Reshaping an antibody against a DUF4242 protein

The surface this antibody covers belongs to a bacterial DUF4242 domain-containing protein. It consists mainly of a helix, where acidic side chains lie among tryptophans and valines, and of neighboring strands that offer nonpolar residues and an arginine.

Target sequence: MKRMKNFMVVHKDPKVSWDKVEENWSKMVDLEPATWLRTYYNVDQKIRFCLWLAPNEEALKKIFADFHIAWESILEVEETIPDIWAKKYPSKRCSLR

Starting antibody Fv, with heavy and light variable domains: VH: QVQLVQSGSELKKPGASVKVSCKASGYNVRVGVINWVRQAPGQGLEWMGWINRETGKPTYAQGFTGRFVFSLDTSVSTAYLQISSLKAEDTAVYYCARSKVFQRRSGYTAAGRMVWGQGTTVTVSS VL: DIQMTQSPSTLSASVGDRVTITCRASQSIRSYLAWYQQKPGKAPKLLIYKADTLNSGVPSRFSGSGSGTEFTLTISSLQPDDFATYYCQQGYNVPFTFGQGTKLEIK

Predicted starting complex, target first:
Amino acid sequence: MKRMKNFMVVHKDPKVSWDKVEENWSKMVDLEPATWLRTYYNVDQKIRFCLWLAPNEEALKKIFADFHIAWESILEVEETIPDIWAKKYPSKRCSLR
Amino acid sequence: QVQLVQSGSELKKPGASVKVSCKASGYNVRVGVINWVRQAPGQGLEWMGWINRETGKPTYAQGFTGRFVFSLDTSVSTAYLQISSLKAEDTAVYYCARSKVFQRRSGYTAAGRMVWGQGTTVTVSS
Amino acid sequence: DIQMTQSPSTLSASVGDRVTITCRASQSIRSYLAWYQQKPGKAPKLLIYKADTLNSGVPSRFSGSGSGTEFTLTISSLQPDDFATYYCQQGYNVPFTFGQGTKLEIK
């Protein structure tokens, strides 16, 4: 019933350091129910993509406001992995690629 | 709230194997790593390594890269420690403990609240 | 590997005393330090994490301080329930090493 959802949060902060990212993680690590899972960082464009589990977007907005963290967008996402598709659809038509 | 329940005590002979289980319960139990910690009789706490619950990838401390195997069964939210070719020196209490970690470029940080299992005594004697 | 050295190894004290236990890291661990209490036959109990954050349900007479390489656990007024062995553990990098322990005994 109370389902956690995946959110991709985009941050564009050209001055952020890995030390600052780790500091923010250490301050937020015990948050519940929301959980920061991982970050993907584009070095050239200075864009972070942070994957979160959260019940809704409003929970994330409150966290970022409380910790004074700016964000560009918060998008609900679903994750798929090619290996999962191969296991779920073992039929020969998908396999012939 | 996360809880970790370990399997019962084991009495083994040298050369045998043992498999200790650590079952996680509670909401969001799949997040983080399961650490394994050894405490020999009258001794301090020794970090053996961990298994990442998301990837299933184990990391072993030096000295635990041989006869010690960490594994995971996500379908029942259970982590396992297997010790093969048991020696008398393996007599200890073995704890599992859940923590959250942050991967840095040069390592891993654990800062959050760690949750411990009750421990499993493994006794190895002839 | 980061070595954690506790002092003293054994501490004798009376109920009501202020007690301080020290933990030193061989290199900076920033604030990634936890304190545990352990009684015989029991799992370690988390007291303090992130150097100074009191775990839920732990009495306020316990406090932690320090950063970098030097850390202290303080019990402001020792109670009978506080006689135990105390361990520090660094969480800065693997292996997540423990101090050797401090046994707190009744005087």
């Amino acid at each position: 019933m109370k389902r956690m959802k995946n959110f991709m949060v985009v941050h564009k902060d050209p001055k952020v350091s890995w030390d600052k990212v780790e500091e923010n993680w250490s301050k937020m690590v015990d948050l519940e129910p929301a959980t920061w899972l991982r970050t993907y960082y584009n070095v050239d464009q200075k864009i972070r993509f942070c994957l979160w589990l959260a019940p809704n977007e409003e929970a994330l907005k409150k966290i970022f406001a409380d910790f004074h963290i700016a964000w560009e967008s918060i998008l609900e996402v679903e994750e798929t992995i090619p290996d999962i598709w191969a296991k779920k659809y073992p039929s020969k038509r998908c396999s012939l690629r | 709230q996360v809880q970790l329940v370990q399997s019962g005590s084991e009495l083994k002979k040298p050369g045998a194997s043992v498999k200790v289980s650590c079952k996680a319960s509670g909401y969001n139990v799949r997040v983080g790593v399961i650490n394994w910690v050894r405490q020999a009789p009258g001794q301090g706490l020794e970090w053996m390594g961990w298994i990442n619950r998301e990837t299933g990838k184990p990391t072993y401390a030096q000295g635990f890269t041989g006869r010690f195997v960490f594994s995971l069964d996500t379908s029942v939210s259970t982590a396992y420690l297997q010790i093969s070719s048991l020696k008398a020196e393996d007599t200890a209490v073995y704890y599992c403990a859940r923590s959250k970690v942050f991967q840095r470029r040069s390592g891993y940080t654990a800062a959050g609240r760690m949750v411990w299992g009750q421990g499993t005594t493994v006794t190895v004697s002839s | 590997d980061i070595q954690m050295t506790q002092s003293p190894s054994t501490l004798s004290a009376s109920v009501g005393d202020r007690v301080t236990i020290t933990c030193r890291a061989s290199q900076s661990i920033r604030s990634y330090l936890a304190w545990y209490q352990q009684k015989p036959g029991k799992a370690p109990k988390l007291l303090i994490y992130k150097a100074d954050t009191l775990n839920s349900g732990v009495p306020s007479r316990f406090s932690g301080s320090g950063s970098g390489t030097e850390f202290t656990l303080t019990i402001s007024s020792l109670q009978p329930d506080d006689f135990a062995t105390y361990y520090c553990q660094q969480g800065y990098n693997v292996p997540f090493t423990f101090g050797q322990g401090t046994k707190l005994e009744i005087k």

All structures and binding effects described here come from computation, and none has been measured. Residues are numbered sequentially along each chain, not by an antibody numbering scheme. Each trial alters the working design, meaning the best one so far, and is judged against it.

1. What happens if we combine heavy F102→Y / heavy R105→S / light R30→S? Result: The set is predicted to be very harmful and is dropped. Beforehand, in CDR-H3, heavy F102 rests against target V21, E22 and W25 and heavy R105 lies on target W18, while light R30 in CDR-L1 forms salt bridges with target D19 and E22. The variant cannot be placed reliably. Removing two arginines near an acidic helix is a plausible cost, but the added tyrosine hydroxyl may also matter.

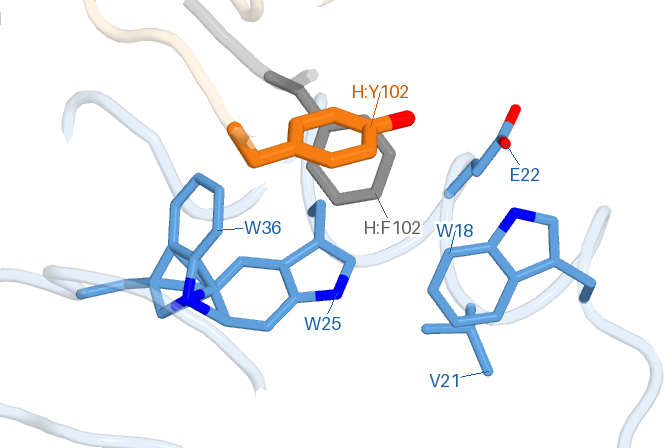
Heavy F102→Y, with the old side chain gray, the new one orange, and target W18, V21, E22, W25 and W36 blue. Each close-up shows one of several predicted models, with close polar atoms joined by dashes; the text goes by what most predictions agree on, which may be fewer bonds.

2. What about heavy Y27→M / light Y49→D, in CDR-H1 and the light framework? Result: The pair is predicted to be helpful and enters the working design. Heavy Y27 only grazes target K2 and M4, and methionine finds no lasting contact. Light Y49 gives up a hydrogen bond to target D30, leaving aspartate near a like charge, while light K50 gains packing against target S26. These contacts do not readily explain the gain.

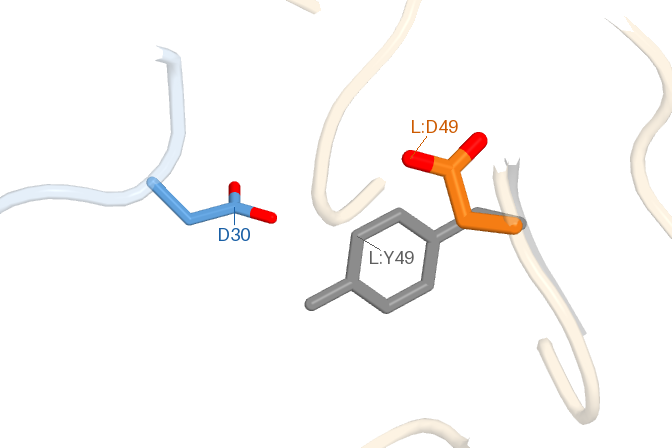
Light Y49→D beside target D30.

3. How does the design take heavy R30→W / heavy F102→L / heavy A110→V? Result: This trial is predicted to be harmful, so it is set aside. Heavy R30, in CDR-H1, loses its packing on target L37 and its salt bridge to target E79. The smaller leucine keeps target E22 and W25 but misses V21. Valine settles against target W25, yet the binder shifts and heavy T109 and A111 leave that ring. The losses seem to outweigh new contacts with target P33 and T35.

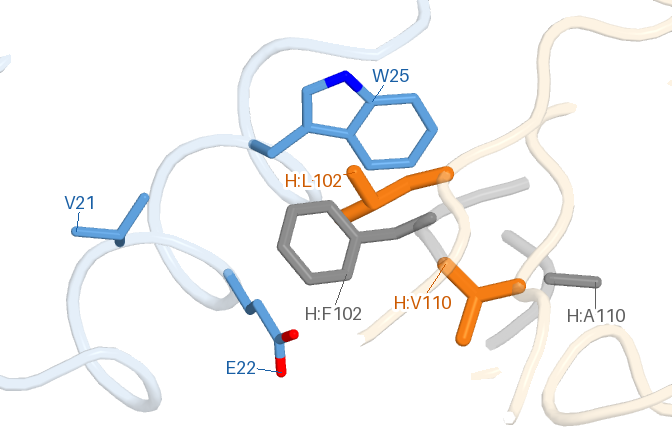
Heavy F102→L / heavy A110→V with target V21, E22 and W25.

4. What follows from light K50→H, in CDR-L2? Result: The substitution is predicted to be harmful, and lysine stays. Lysine lies against target S26 and hydrogen-bonds to its backbone. Histidine is shorter and mostly uncharged, which may suit this acidic helix less well, though the variant's placement is too uncertain to tell.

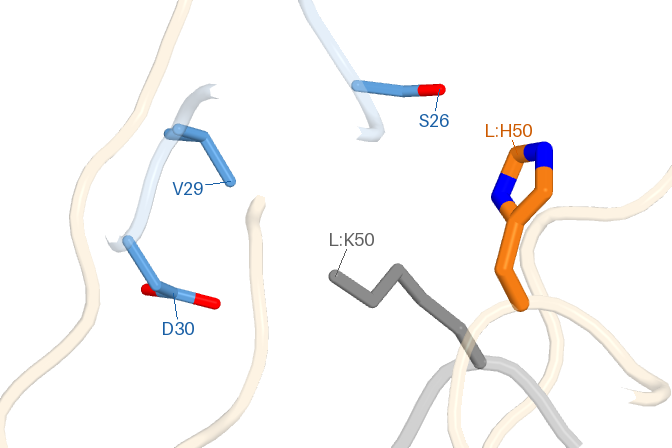
Light K50→H near target S26, V29 and D30.

5. And if CDR-H3 receives heavy R113→Y? Result: Tyrosine is predicted to be very harmful here and is not kept. Arginine's link to target D30 is a backbone hydrogen bond, so that contact alone does not account for so large a loss. Its positive charge or its influence on loop shape may matter, but no dependable pose emerges for the variant.

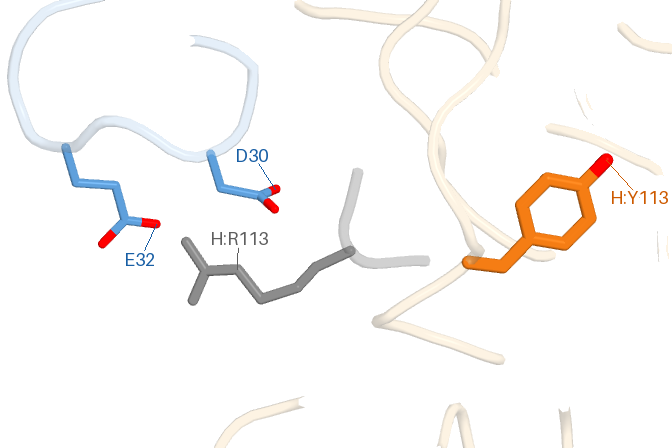
Heavy R113→Y, laid onto the earlier design's pose, with target D30 and E32.

6. What does heavy R104→Q do in the same loop? Result: It is predicted to be harmful, so arginine remains. Arginine both packs against target E22 and forms a salt bridge with it. Glutamine offers only a hydrogen bond, and heavy T109 also loses touch with target W25. A neutral partner appears to be a poorer match for this carboxylate.

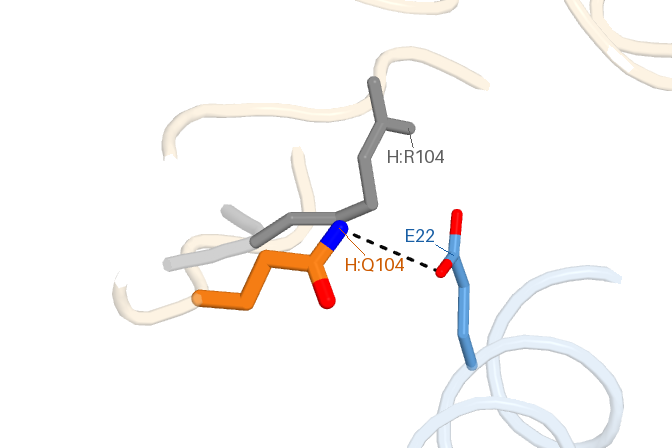
Heavy R104→Q beside target E22.

7. How does a shorter amide fare, with heavy R104→N? Result: This too is predicted to be harmful and is discarded. Asparagine has neither the reach nor the charge that arginine brings to target E22, and its contacts cannot be assigned with confidence. Together, the two amides suggest a preference for a long, positive side chain.

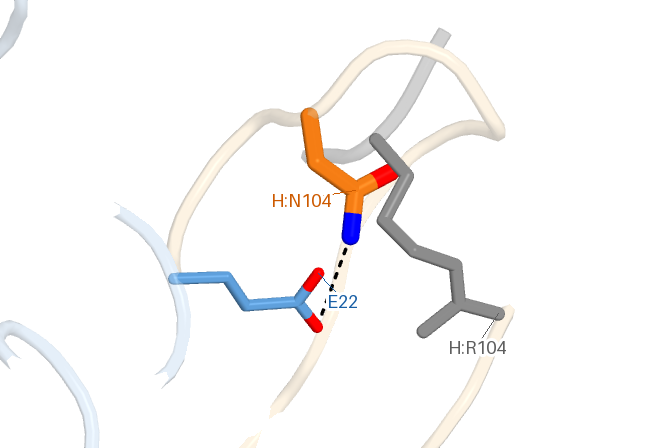
Heavy R104→N beside target E22.

8. What if a methyl replaces a hydroxyl in CDR-H3, through heavy T109→V? Result: Valine is predicted to be helpful and joins the working design. Threonine hydrogen-bonds to target E22 and leans on W25, whereas the similarly sized valine packs against both. Heavy N28 also gains contact with target L53, and heavy R105 regains target W18. Since target E22 has other polar partners, nonpolar packing may be worth more here than another hydrogen bond.

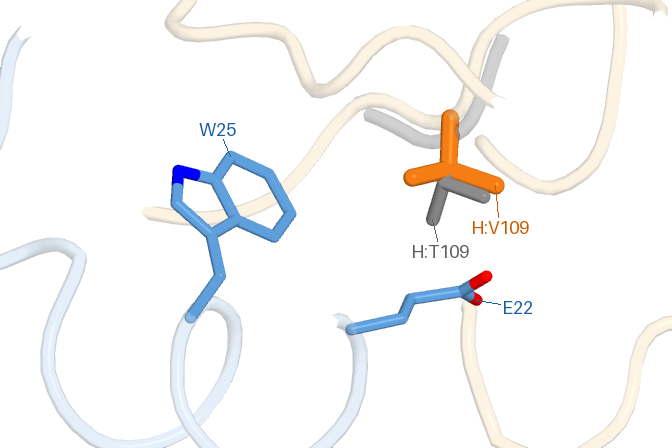
Heavy T109→V with target E22 and W25.

9. With that valine in place, what does light K50→H do? Result: Now it is predicted to be very harmful, and lysine is retained. Where lysine packs against target S26, histidine merely brushes S26 and K27. The binder moves, heavy F102 trades target V21 for S26, and light Y32 stops packing on target E22. The cost may therefore extend well beyond the substituted position.

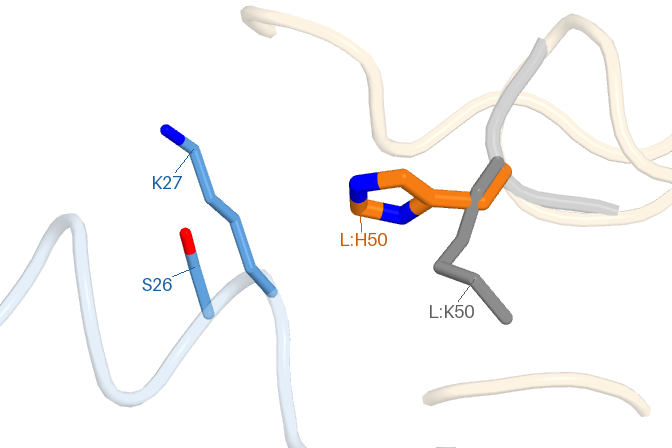
Light K50→H with target S26 and K27, the old binder laid onto the new pose.

10. What should we expect from heavy R30→H / heavy S99→E / heavy F102→M? Result: The combination is predicted to be very harmful and goes no further. It removes the arginine paired with target E79 and the ring covering target V21, E22 and W25. It also adds a negative charge in CDR-H3, where serine has no regular target contact. Without a trustworthy pose or separate tests, we cannot divide the blame.

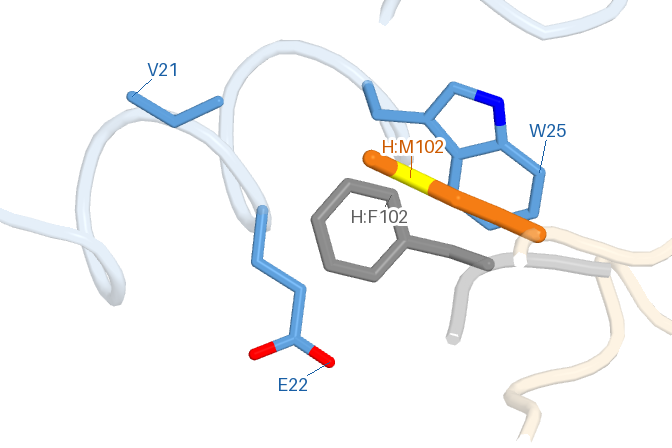
Heavy F102→M with target V21, E22 and W25.

11. How about one substitution in each heavy CDR, heavy R30→H / heavy E54→D / heavy K100→L? Result: These are predicted to be very harmful, leaving the working design unchanged. Heavy R30 and E54 form salt bridges with target E79 and R38 respectively, while heavy K100 lies on target V29 and hydrogen-bonds to its backbone. The variant's position is unresolved, but shorter side chains and two lost positive charges could weaken all these links.

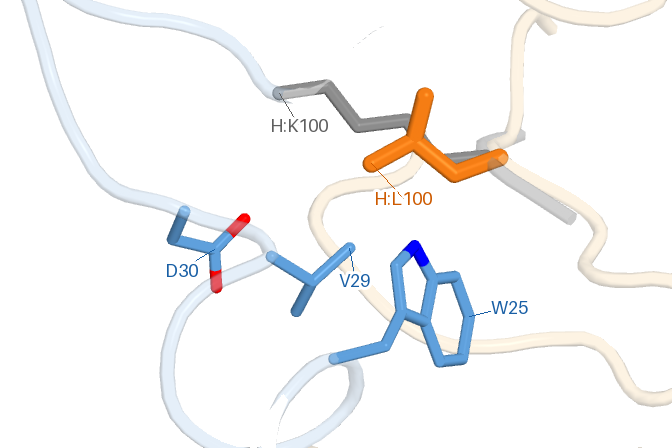
Heavy K100→L, laid onto the earlier design's pose, with target W25, V29 and D30.

12. What comes of pairing a CDR-H3 substitution with the histidine, as heavy V101→N / light K50→H? Result: The pairing is predicted to be very harmful and is rejected. Asparagine loses valine's faint contact with target W25, although histidine packs against and hydrogen-bonds to target S26. Heavy F102 moves from target V21 and E22 to S26 and W36, and light Y32 loses its packing on target E22. The new contacts apparently fail to compensate.

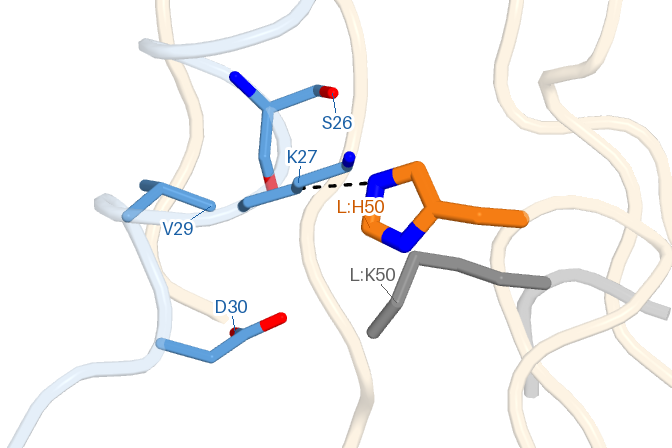
Light K50→H with target S26, K27, V29 and D30.

13. And with a CDR-L1 partner instead, light Y32→E / light K50→H? Result: This version is predicted to be harmful and is not adopted. Tyrosine's hydrogen bond and packing with target E22 give way to a hydrogen bond from glutamate to target S26. Histidine engages target S26 and K27, and in the shifted pose heavy F102 gains target S26, V29 and W36. Heavy R30 loses its salt bridge to target E79, and heavy N28 leaves target L53. New contacts alone do not guarantee a better prediction.

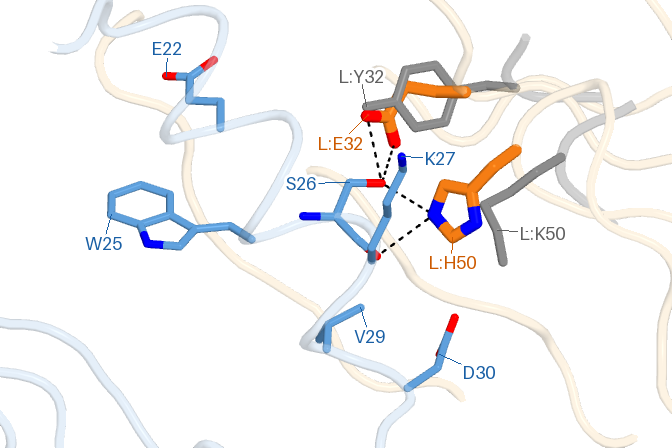
Light Y32→E / light K50→H with target E22, W25, S26, K27, V29 and D30.

14. What do two added rings bring, in heavy E54→Y / heavy A111→F? Result: They are predicted to be very harmful, and neither is kept. Tyrosine in CDR-H2 cannot reproduce the salt bridge to target R38, and phenylalanine in CDR-H3 may crowd the spot where alanine meets target W25. Both explanations are tentative, because no reliable arrangement is found.

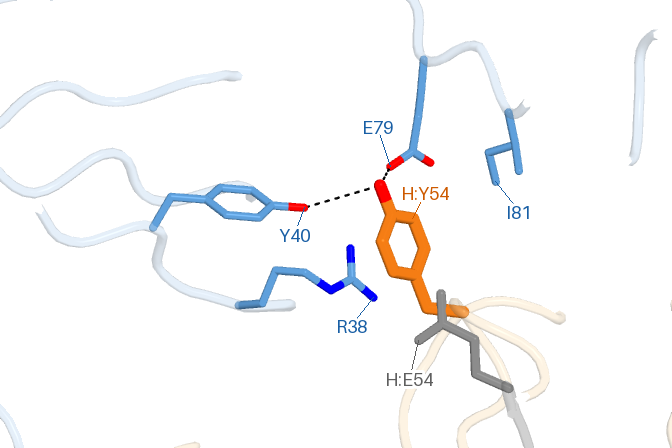
Heavy E54→Y with target R38, Y40, E79 and I81.

15. What does heavy V101→N do by itself? Result: Alone, it is predicted to be harmful, so the working design stands. A glancing contact with target W25 becomes one with target V29. Next door, heavy K100 loses its hydrogen bond to the target V29 backbone, and heavy F102 exchanges target V21 and E22 for S26, V29 and W36. This position seems to act by arranging its neighbors.

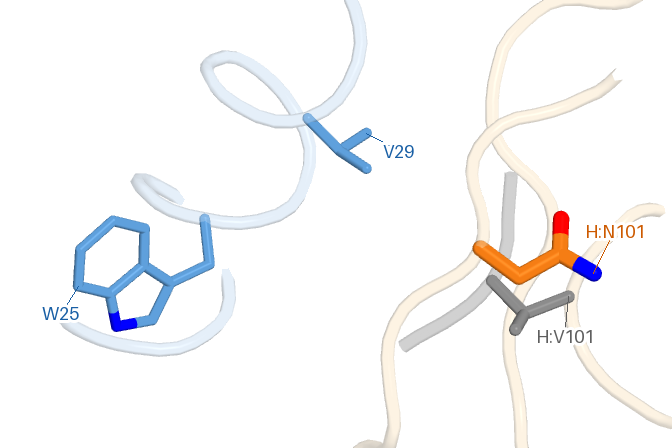
Heavy V101→N with target W25 and V29.

16. What happens with heavy V101→N / light Y32→E / light G91→Q, which extends the changes to CDR-L3? Result: The trio is predicted to be helpful and is carried forward. Asparagine skims target V29, glutamate hydrogen-bonds to target S26 in place of tyrosine's contacts with E22, and light position 91 has no persistent target contact before or after. As the binder shifts, heavy F102 gains target S26 and V29, and heavy V29 replaces heavy N28 against target L53. Heavy R30 escapes the like charge of target R38 but loses target E79. The benefit may come from this overall reseating, and no single substitution can claim it.

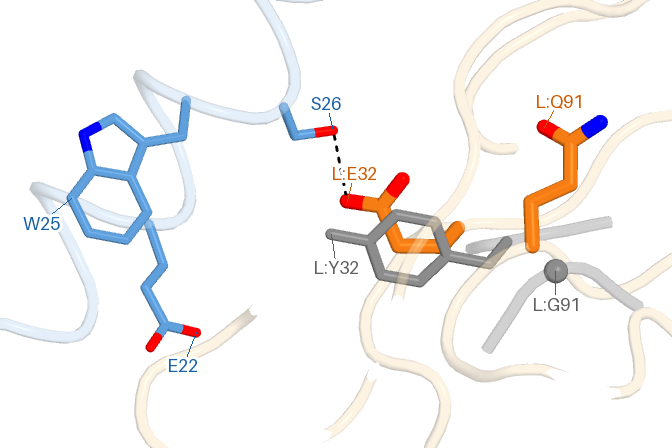
Light Y32→E / light G91→Q with target E22, W25 and S26.

The best design is that of trial 16, carrying heavy Y27→M / heavy V101→N / heavy T109→V / light Y32→E / light Y49→D / light G91→Q. Relative to the start, this set is predicted to be very helpful, with moderate confidence in the modelled interface.

Final sequence: VH: QVQLVQSGSELKKPGASVKVSCKASGMNVRVGVINWVRQAPGQGLEWMGWINRETGKPTYAQGFTGRFVFSLDTSVSTAYLQISSLKAEDTAVYYCARSKNFQRRSGYVAAGRMVWGQGTTVTVSS VL: DIQMTQSPSTLSASVGDRVTITCRASQSIRSELAWYQQKPGKAPKLLIDKADTLNSGVPSRFSGSGSGTEFTLTISSLQPDDFATYYCQQQYNVPFTFGQGTKLEIK

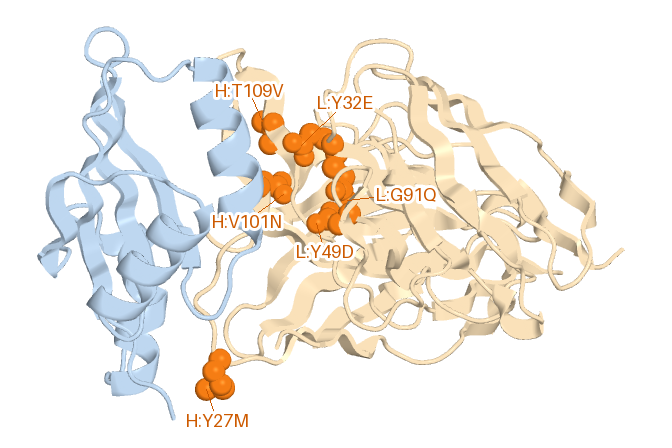
The whole final complex, with the target pale blue, the binder pale orange, and side chains that differ from the start as orange spheres.

So what does this target want? The predictions favor long, positive side chains along its acidic helix: light R30 at target D19 and E22, heavy R104 at target E22, heavy R113 at target D30, and light K50 at target S26 and D30. They favor keeping phenylalanine at heavy 102, against target W25, S26, V29 and W36, although its replacements appear only in combinations. Around it, heavy R105 covers target W18 and Y41, heavy K100 meets target V29 and the L31 backbone, and acidic heavy E54 pairs with target R38. Valine is preferred to threonine at heavy 109, even though it is not among the final contacts.

The predictions disfavor neutral amides at heavy 104, tyrosine at heavy 113, histidine at light 50, and combinations that disturb several charged contacts at once. They also favor judging substitutions in context, since heavy V101→N is predicted to be harmful alone yet belongs to a helpful set.